# Substitutions in an antibody Fv against a DUF4242 domain-containing protein

The target was a DUF4242 domain-containing protein from Actinomycetes.

Target sequence: MPRMVITHDVVEIERWLKGKDERAAALGAVGSDVTDFVAADGSTRIAVSATIHDRAALQALIDAPPPEVLAQMESHGVVPPLTVYVEQ

Starting Fv, numbered sequentially along each chain: VH: QVQLVQSGAEVKKPGASVKVSCKASGYNFGDIASHWVRQAPGQGLEWMGRIFIYYGAAKYAPRLQDRVTMTRDTSTSTVYMELSSLRSEDTAVYYCARLIFQRDSPEKFSIYWGQGTTVTVSS VL: DVVMTQSPLSLPVTLGQPASISCKSSQSYVDSDGSSYLNWFQQRPGQSPRRLIYKVSNRASGVPDRFSGSGSGTDFTLKISRVEAEDVGVYYCMQDYPSPWTFGQGTRLEIK

Here is the predicted structure of the unmutated complex.
């Protein structure tokens, strides 16, 4: 399965990084090998890469997150929109 | 500069519903959430709920959750709050408060308030 | 939910003198830098609230430097170094994260 990269803004980098395990668990149903990246320029842009084995489920999660995922996104300081890149 | 304009004052009878609108203009994209806060005459501020603009997902104060609905229309940058089964205790000024994210601002999140909408519930 | 308790609830002050408002929270929520999600709002008579302070001690844009915030843990203070006539109104502390927003009862500042 291809790698995918998801980018978005966050309120604060360290707050978002503390959510790594929760994020990996939430993505565990649709992918594996979740890796976090921060912008090298010191901005609040981030990226998450993962190997995705259920593309339709990932897209559904991004388009219409269930309430517990929305609560988690708020807790981690996620700022929509989320942009998805697919390995070619 | 962000400007929030709310719909005009309303007079209602007990048992009716009211729908208040709040239209935003003058901002770049970053409109995260709209909170609704009301203030009864001579009283403090009471949080009613909020709606995430991007997803349209709302969370309500538990004591209002069976009577309040929040929606948004992203094409017009407008949010709505509807309160049903009105009682005299619902007489208040209703404020929208919009949370705007600006990545390059030291503040990051700015909170802008509408002018308020007076709703009077009387028999 | 977090309960915010302000004191005093009524604050008469002589023009040009300092004023101090206390806010206590029932729980402590901090950002990664150790700062709480504590805000101060001003509501002048007949107007919408206006944010003065965010994250305990940061002045919002356009707020005069006579306003300052301080505190840590569950104990916070708003200070006005020299009260001016335009400062008349009600002041609210508020915790903005996590949801819900929770407000103190308000402190009514008056010129005596």
């Amino acid at each position: 399965m291809p790698r995918m990269v998801i980018t978005h803004d966050v309120v604060e980098i360290e707050r978002w990084l503390k959510g790594k395990d929760e994020r990996a668990a939430a993505l565990g149903a649709v992918g594996s090998d979740v890796t976090d990246f921060v912008a090298a320029d010191g901005s609040t842009r981030i990226a998450v890469s993962a190997t995705i084995h259920d593309r339709a489920a990932l897209q559904a999660l991004i388009d219409a997150p269930p309430p517990e995922v929305l609560a988690q996104m708020e807790s981690h300081g996620v700022v929509p929109p989320l942009t998805v890149y697919v390995e070619q | 500069q962000v400007q929030l304009v709310q719909s005009g004052a309303e007079v209602k009878k007990p048992g009716a519903s009211v729908k208040v609108s709040c239209k935003a203009s003058g901002y770049n994209f970053g409109d995260i959430a709209s909170h609704w806060v009301r203030q009864a005459p001579g009283q403090g501020l009471e949080w009613m709920g909020r709606i995430f603009i991007y997803y349209g997902a709302a969370k309500y104060a538990p004591r209002l959750q069976d009577r309040v609905t929040m929606t948004r229309d992203t094409s017009t940058s407008t949010v709505y709050m509807e309160l049903s089964s009105l009682r005299s205790e619902d007489t208040a000024v209703y404020y929208c408060a919009r949370l705007i994210f600006q990545r390059d601002s030291p503040e990051k999140f700015s909170i802008y308030w509408g002018q308020g909408t007076t709703v009077t519930v009387s028999s | 939910d977090v309960v915010m308790t302000q004191s005093p609830l009524s604050l008469p002050v002589t023009l040009g003198q300092p004023a101090s408002i206390s806010c206590k929270s029932s729980q402590s929520y901090v950002d990664s830098d150790g700062s709480s999600y504590l805000n101060w709002f001003q509501q002048r008579p007949g107007q919408s609230p206006r944010r003065l302070i965010y994250k305990v001690s940061n002045r919002a844009s356009g707020v005069p430097d006579r306003f300052s915030g301080s505190g840590s843990g569950t104990d916070f203070t708003l200070k006005i170094s020299r009260v001016e006539a335009e400062d008349v109104g009600v002041y609210y502390c508020m915790q903005d994260y996590p949801s819900p927003w929770t407000f103190g009862q308000g402190t009514r500042l008056e010129i005596k």

None of these binders was made or assayed; all structures and binding effects are predictions.

## Round 1: VH Gly30Ile/Tyr55Trp

VH Gly30Ile/Tyr55Trp was predicted to be advantageous, and this variant became the parent sequence. In CDR-H1, Ile30 reached target Pro81, whereas glycine had made no stable contact. In CDR-H2, Trp55 kept the tyrosine's hydrogen bond to the target Ile62 backbone and its packing against Pro65, Leu70 and Met73, while exchanging Asp63 for Pro80. Nearby, VH Phe52 gained contact with target Leu70. Both substitutions plausibly covered more nonpolar surface, but this round did not separate their effects.

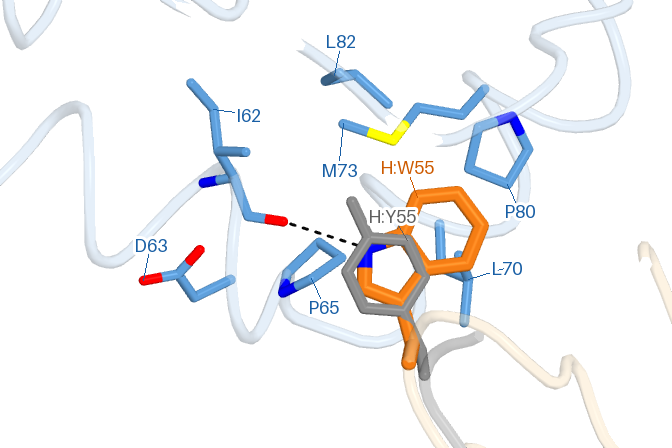
VH Tyr55Trp, with the old side chain gray, the new one orange, and target residues including Ile62, Pro65, Leu70, Met73 and Pro80 blue. In every panel, a dashed line is a polar contact in that particular model; some don't hold up in repeat predictions, and the text doesn't count them.

## Round 2: VH Phe52Gly

VH Phe52Gly was expected to hurt severely. In the parent sequence, this CDR-H2 ring lay against Leu70 and Glu74 on a target helix. The variant could not be placed reliably on the target, suggesting that the ring was an important support.

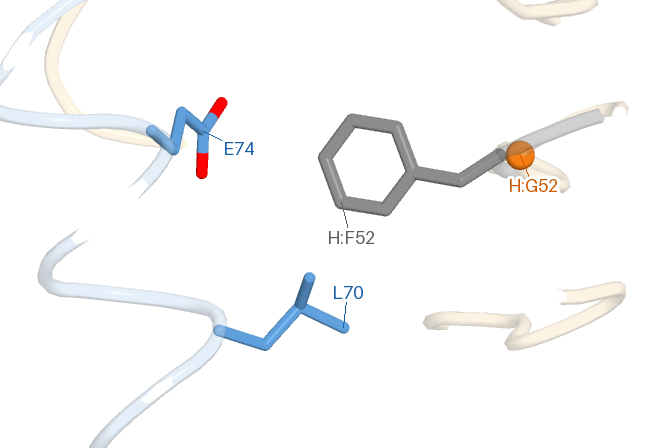
VH Phe52Gly, overlaid on the parent pose beside target Leu70 and Glu74.

## Round 3: VL Gly34Ala

By the model, VL Gly34Ala made the Fv more likely to bind, and it was carried forward. Neither residue at this CDR-L1 position touched the target consistently. VL Asp31 and Asp33 no longer sat near the like-charged target Glu12, and VL Ser32 lost contact with target Glu14. Alanine may have restricted the loop and eased repulsion, although any such effect was indirect.

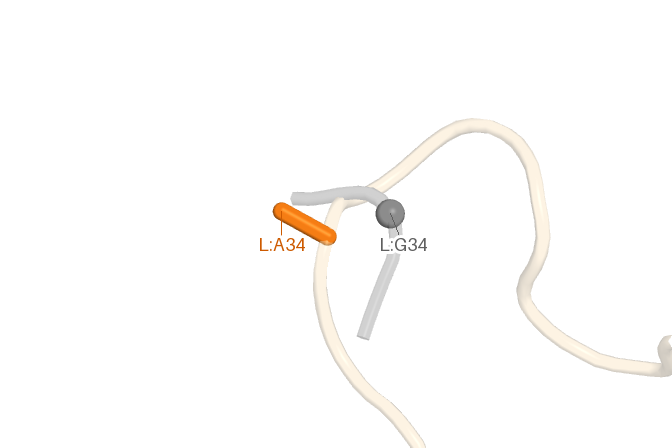
VL Gly34Ala, with the previous binder overlaid on the new pose and no target residue near enough to draw.

## Round 4: VH Tyr54Gly

VH Tyr54Gly was predicted to be highly damaging. The CDR-H2 tyrosine had rested on Pro80 and Pro81 in a target loop, and no dependable binding geometry emerged without it. Aromatic rings stack well against proline, an interaction that glycine presumably could not replace.

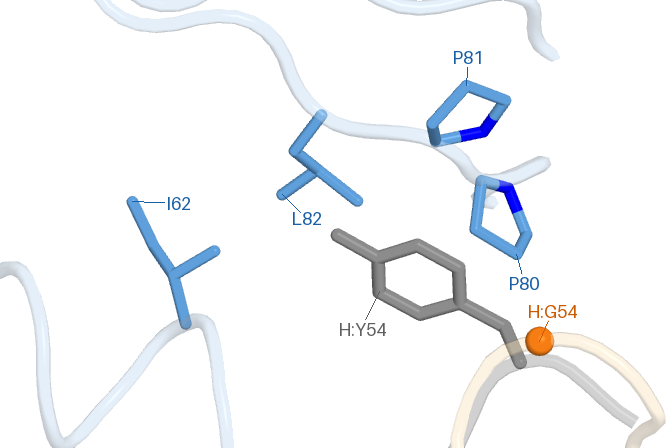
VH Tyr54Gly, overlaid on the parent pose with target Ile62, Pro80, Pro81 and Leu82.

## Round 5: VL Ser32Asp

VL Ser32Asp was predicted to be tolerated, with no advantage, so the parent sequence stayed unchanged. Serine had formed a hydrogen bond with target Lys18, while aspartate found no lasting partner. The bond from VL Tyr97 to the target Ser75 backbone also disappeared, suggesting that neither bond was essential.

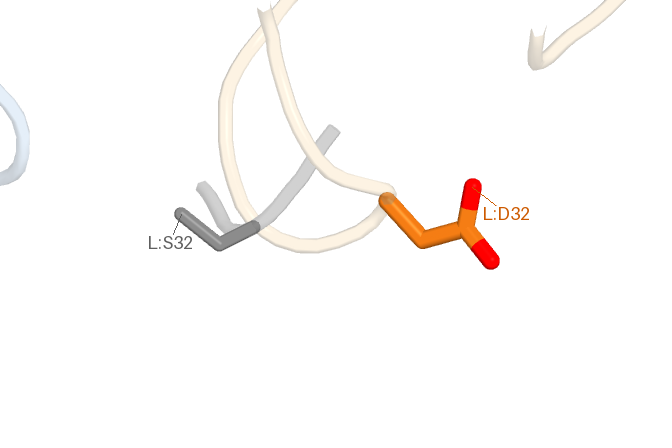
VL Ser32Asp, with the parent overlaid on the new pose and no target residue within drawing range.

## Round 6: VL Tyr37Asn

With VL Tyr37Asn, the modelled Fv was far less likely to bind. The CDR-L1 tyrosine had packed against target Arg15 and hydrogen-bonded to it; asparagine made no persistent contact. The salt bridge from VL Lys55 to target Glu12 was also lost, as was the bond from VL Tyr97 to target Ser75. A small polar side chain may have unsettled the surrounding loops.

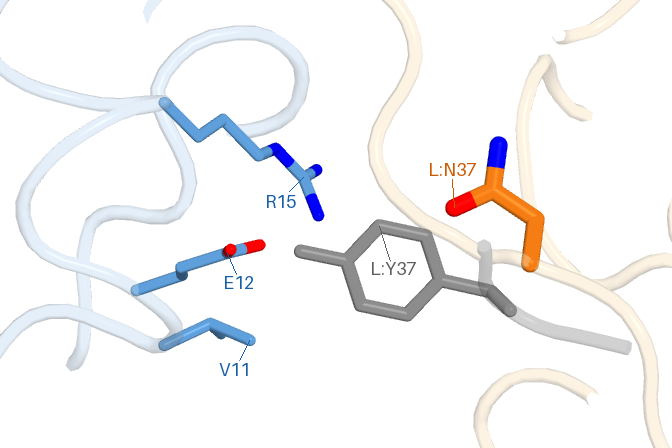
VL Tyr37Asn near target Val11, Glu12 and Arg15.

## Round 7: VH Ala57Tyr

VH Ala57Tyr was expected to hurt. The CDR-H2 alanine had only grazed target Leu70, whereas tyrosine lay against Leu70 and Pro65 and hydrogen-bonded to the Pro65 backbone. Elsewhere, VL Tyr97 lost its bond to target Ser75, but that loss had been tolerated in round 5. The contacts did not explain the result.

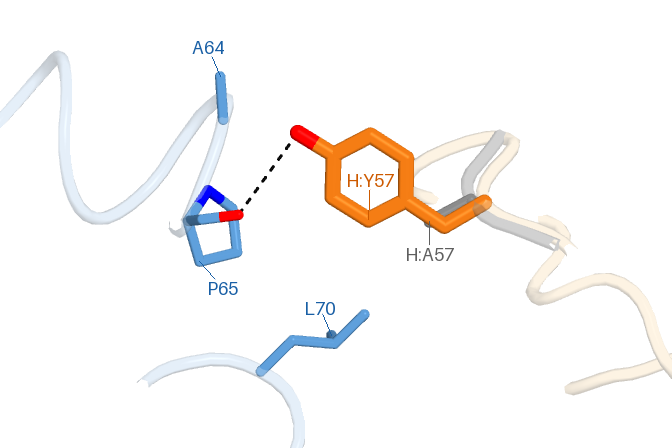
VH Ala57Tyr beside target Ala64, Pro65 and Leu70.

## Round 8: VH Arg50Lys/VL Ser32Arg

VH Arg50Lys/VL Ser32Arg left predicted binding about the same and was not adopted. VH Lys50 formed a salt bridge with target Glu74, which the arginine had scarcely reached in the parent sequence. VL Arg32 gave up the serine's bond to target Lys18 and lay against target Arg15. The substitutions may each have been neutral or may have offset one another.

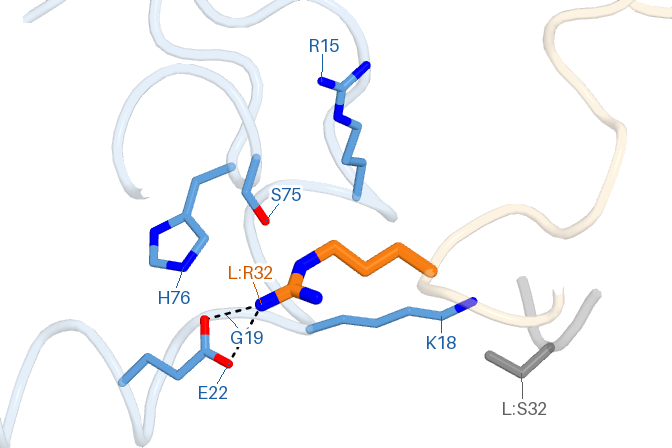
VL Ser32Arg, with the parent overlaid on the new pose, near target residues including Arg15, Lys18 and Ser75.

## Round 9: VH Phe101Asn/Phe109Tyr

The CDR-H3 pair VH Phe101Asn/Phe109Tyr was predicted to be damaging. VH Asn101 lost the ring's contacts with target Asp9 and Val79. VH Tyr109 retained target Val11 and Val79, adding Val10 and a hydrogen bond to Asp9. Meanwhile, VH Arg103 lost both its salt bridge to target Asp9 and its proximity to the like-charged Arg45. The lost packing and salt bridge may have outweighed the gains, though neither substitution could be blamed alone.

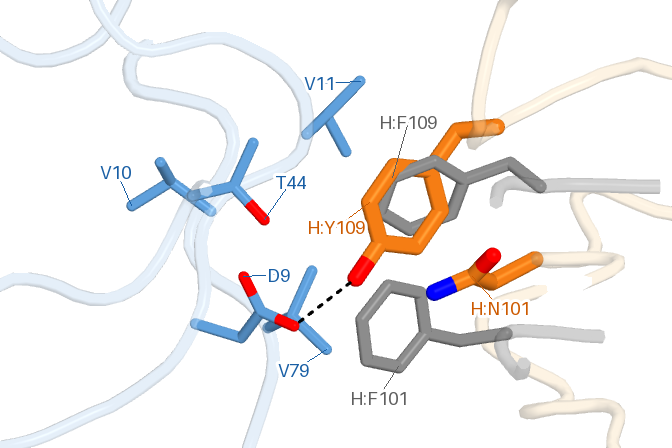
VH Phe101Asn/Phe109Tyr with target Asp9, Val10, Val11, Thr44 and Val79.

## Round 10: VH Trp55Tyr

The reversion VH Trp55Tyr made binding less likely, by the model. Tyrosine kept the bond to the target Ile62 backbone and the same packing partners, Pro65, Leu70, Met73 and Pro80. Elsewhere, VH Phe101 lost target Val79 and VH Phe109 gained target Val10. This round isolated a benefit of tryptophan, whose larger ring probably filled the nonpolar site more completely.

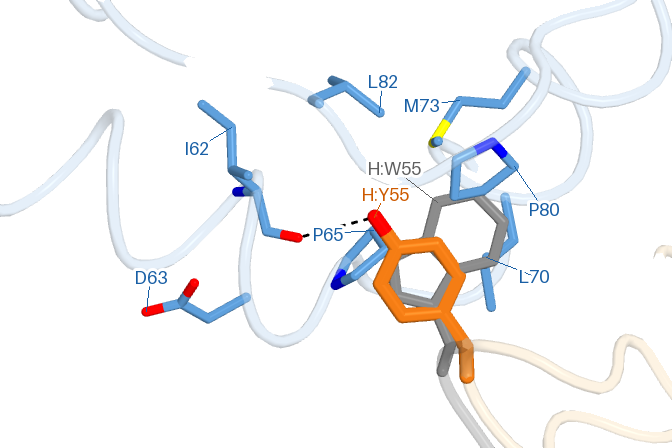
VH Trp55Tyr among target residues including Ile62, Pro65, Leu70, Met73 and Pro80.

## Round 11: VL Tyr97Phe

VL Tyr97Phe was expected to make little difference and was not retained. In CDR-L3, phenylalanine preserved the packing against target Arg15 and Ser75 but lacked the hydrogen bond to the Ser75 backbone. The hydroxyl therefore appeared dispensable.

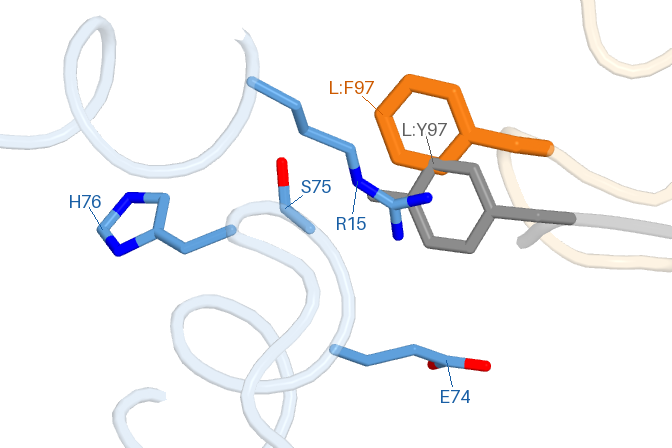
VL Tyr97Phe beside target Arg15, Glu74, Ser75 and His76.

## Round 12: VH Phe52Ser

For VH Phe52Ser, the predicted damage was large. Serine held neither of the ring's contacts with target Leu70 and Glu74, and a new salt bridge between VL Asp31 and target Lys18 did not compensate. Like glycine, serine probably offered too little nonpolar surface to the helix.

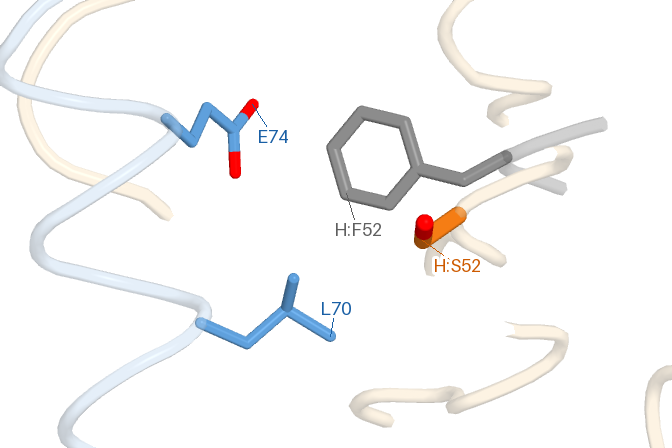
VH Phe52Ser with target Leu70 and Glu74.

## Round 13: VH Trp55Leu

VH Trp55Leu was expected to hurt greatly. Tryptophan had joined a hydrogen bond at target Ile62 to broad nonpolar packing, and the leucine variant yielded no trustworthy complex. Hydrophobicity alone thus seemed insufficient. The order of tryptophan, then tyrosine, then leucine suggested a preference for a large aromatic group able to donate a hydrogen bond.

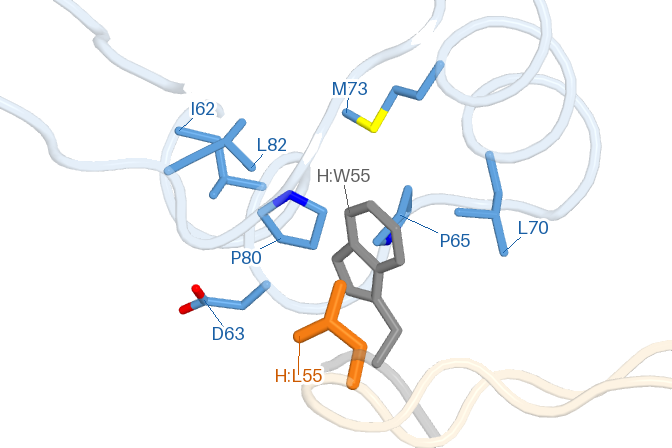
VH Trp55Leu, overlaid on the parent pose among target residues including Ile62, Leu70, Met73 and Pro80.

## Round 14: VH Tyr54Ala/Phe101Ile

The model rated VH Tyr54Ala/Phe101Ile much less likely to bind. VH Tyr54 had covered target Pro80 and Pro81, and VH Phe101 had met target Asp9 and Val79. The variant's placement was too uncertain to assign new contacts. Given round 4, losing the tyrosine might have sufficed, but the isoleucine's share remained unknown.

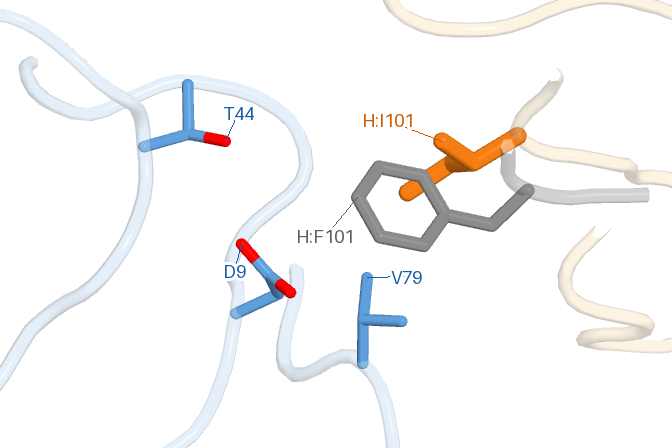
VH Phe101Ile near target Asp9, Thr44 and Val79.

## Round 15: VH Phe52Lys

VH Phe52Lys was predicted to be severely damaging. Lysine could in principle have paired with target Glu74, yet no reliable bound arrangement was found. Together with the glycine and serine variants, this implied that the site at target Leu70 and Glu74 favored nonpolar bulk over a complementary charge.

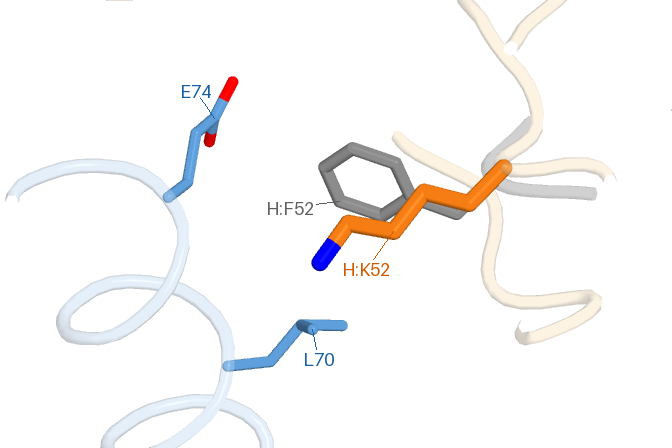
VH Phe52Lys, overlaid on the parent pose beside target Leu70 and Glu74.

## Round 16: VH Phe109Lys

VH Phe109Lys was expected to help and entered the parent sequence. Phenylalanine had touched target Val11 and Val79; lysine kept only Val11, presumably through its aliphatic stem. VH Ile30 now reached target Val79, while VL Tyr97 lost its bond to target Ser75. The valine thus stayed covered, but the contacts did not clearly account for the gain.

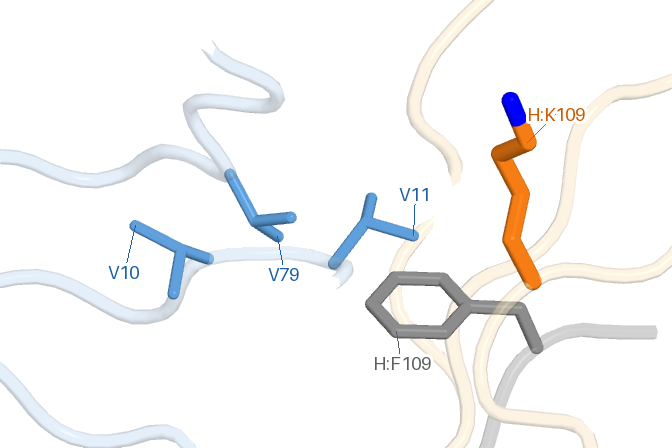
VH Phe109Lys with target Val10, Val11 and Val79.

## Round 17: VL Tyr37Phe

VL Tyr37Phe was predicted to be tolerated but did not displace the parent sequence. The ring still lay against target Arg15, and only the hydrogen bond to it was lost. That bond apparently contributed little.

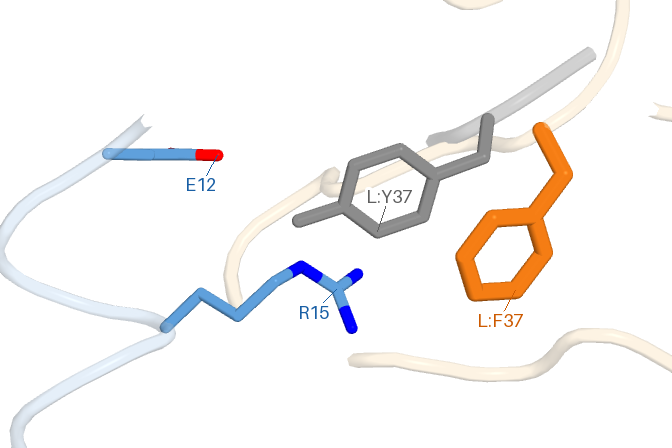
VL Tyr37Phe beside target Glu12 and Arg15.

## Round 18: VL Tyr37Ile

By the model, VL Tyr37Ile was about as likely to bind as the parent sequence, which was kept. Isoleucine lost both the packing and the hydrogen bond at target Arg15, and VH Lys109 came near that like-charged residue. Since asparagine had also lost these contacts and fared far worse, hydrophobic bulk may have mattered more than direct contact. The asparagine was, however, assessed in an earlier parent sequence.

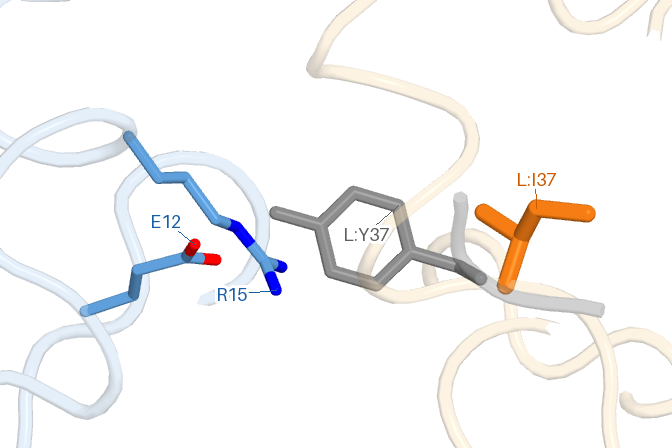
VL Tyr37Ile near target Glu12 and Arg15.

## Final design and target preferences

The best design came from round 16 and carried VH Gly30Ile/Tyr55Trp/Phe109Lys and VL Gly34Ala. It was predicted to be far more likely to bind than the starting Fv, and its interface was modelled with confidence.

Final Fv: VH: QVQLVQSGAEVKKPGASVKVSCKASGYNFIDIASHWVRQAPGQGLEWMGRIFIYWGAAKYAPRLQDRVTMTRDTSTSTVYMELSSLRSEDTAVYYCARLIFQRDSPEKKSIYWGQGTTVTVSS VL: DVVMTQSPLSLPVTLGQPASISCKSSQSYVDSDASSYLNWFQQRPGQSPRRLIYKVSNRASGVPDRFSGSGSGTDFTLKISRVEAEDVGVYYCMQDYPSPWTFGQGTRLEIK

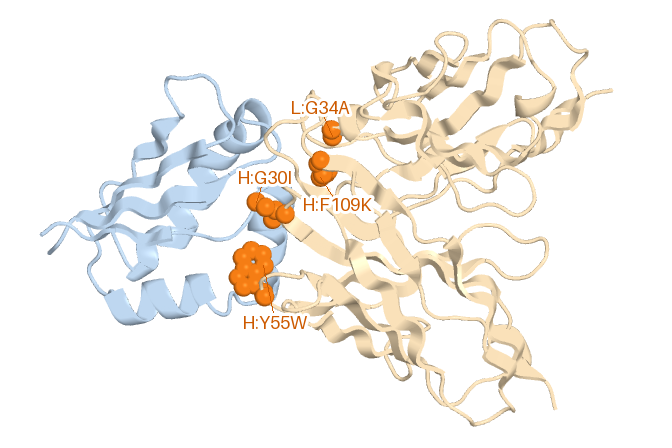
The final complex, with the target pale blue, the binder pale orange and side chains that differ from the start as orange spheres.

The predictions favored an interface carried by aromatic residues in CDR-H2: VH Phe52 against target Leu70 and Glu74, VH Tyr54 on target Pro80 and Pro81, and VH Trp55 in the adjoining nonpolar site, bonded to the target Ile62 backbone. VH Phe101 at target Asp9 and Val79 also seemed worth keeping, although it was never changed alone. The model preferred lysine to phenylalanine at VH 109 and alanine to glycine at VL 34, and it accepted tyrosine, phenylalanine or isoleucine at VL 37. Hydrogen bonds from VL 32, 37 and 97 appeared optional.

The predictions disfavored small or charged residues at VH 52, loss of the ring at VH 54, smaller side chains at VH 55, a bulky tyrosine at VH 57 and a polar asparagine at VL 37.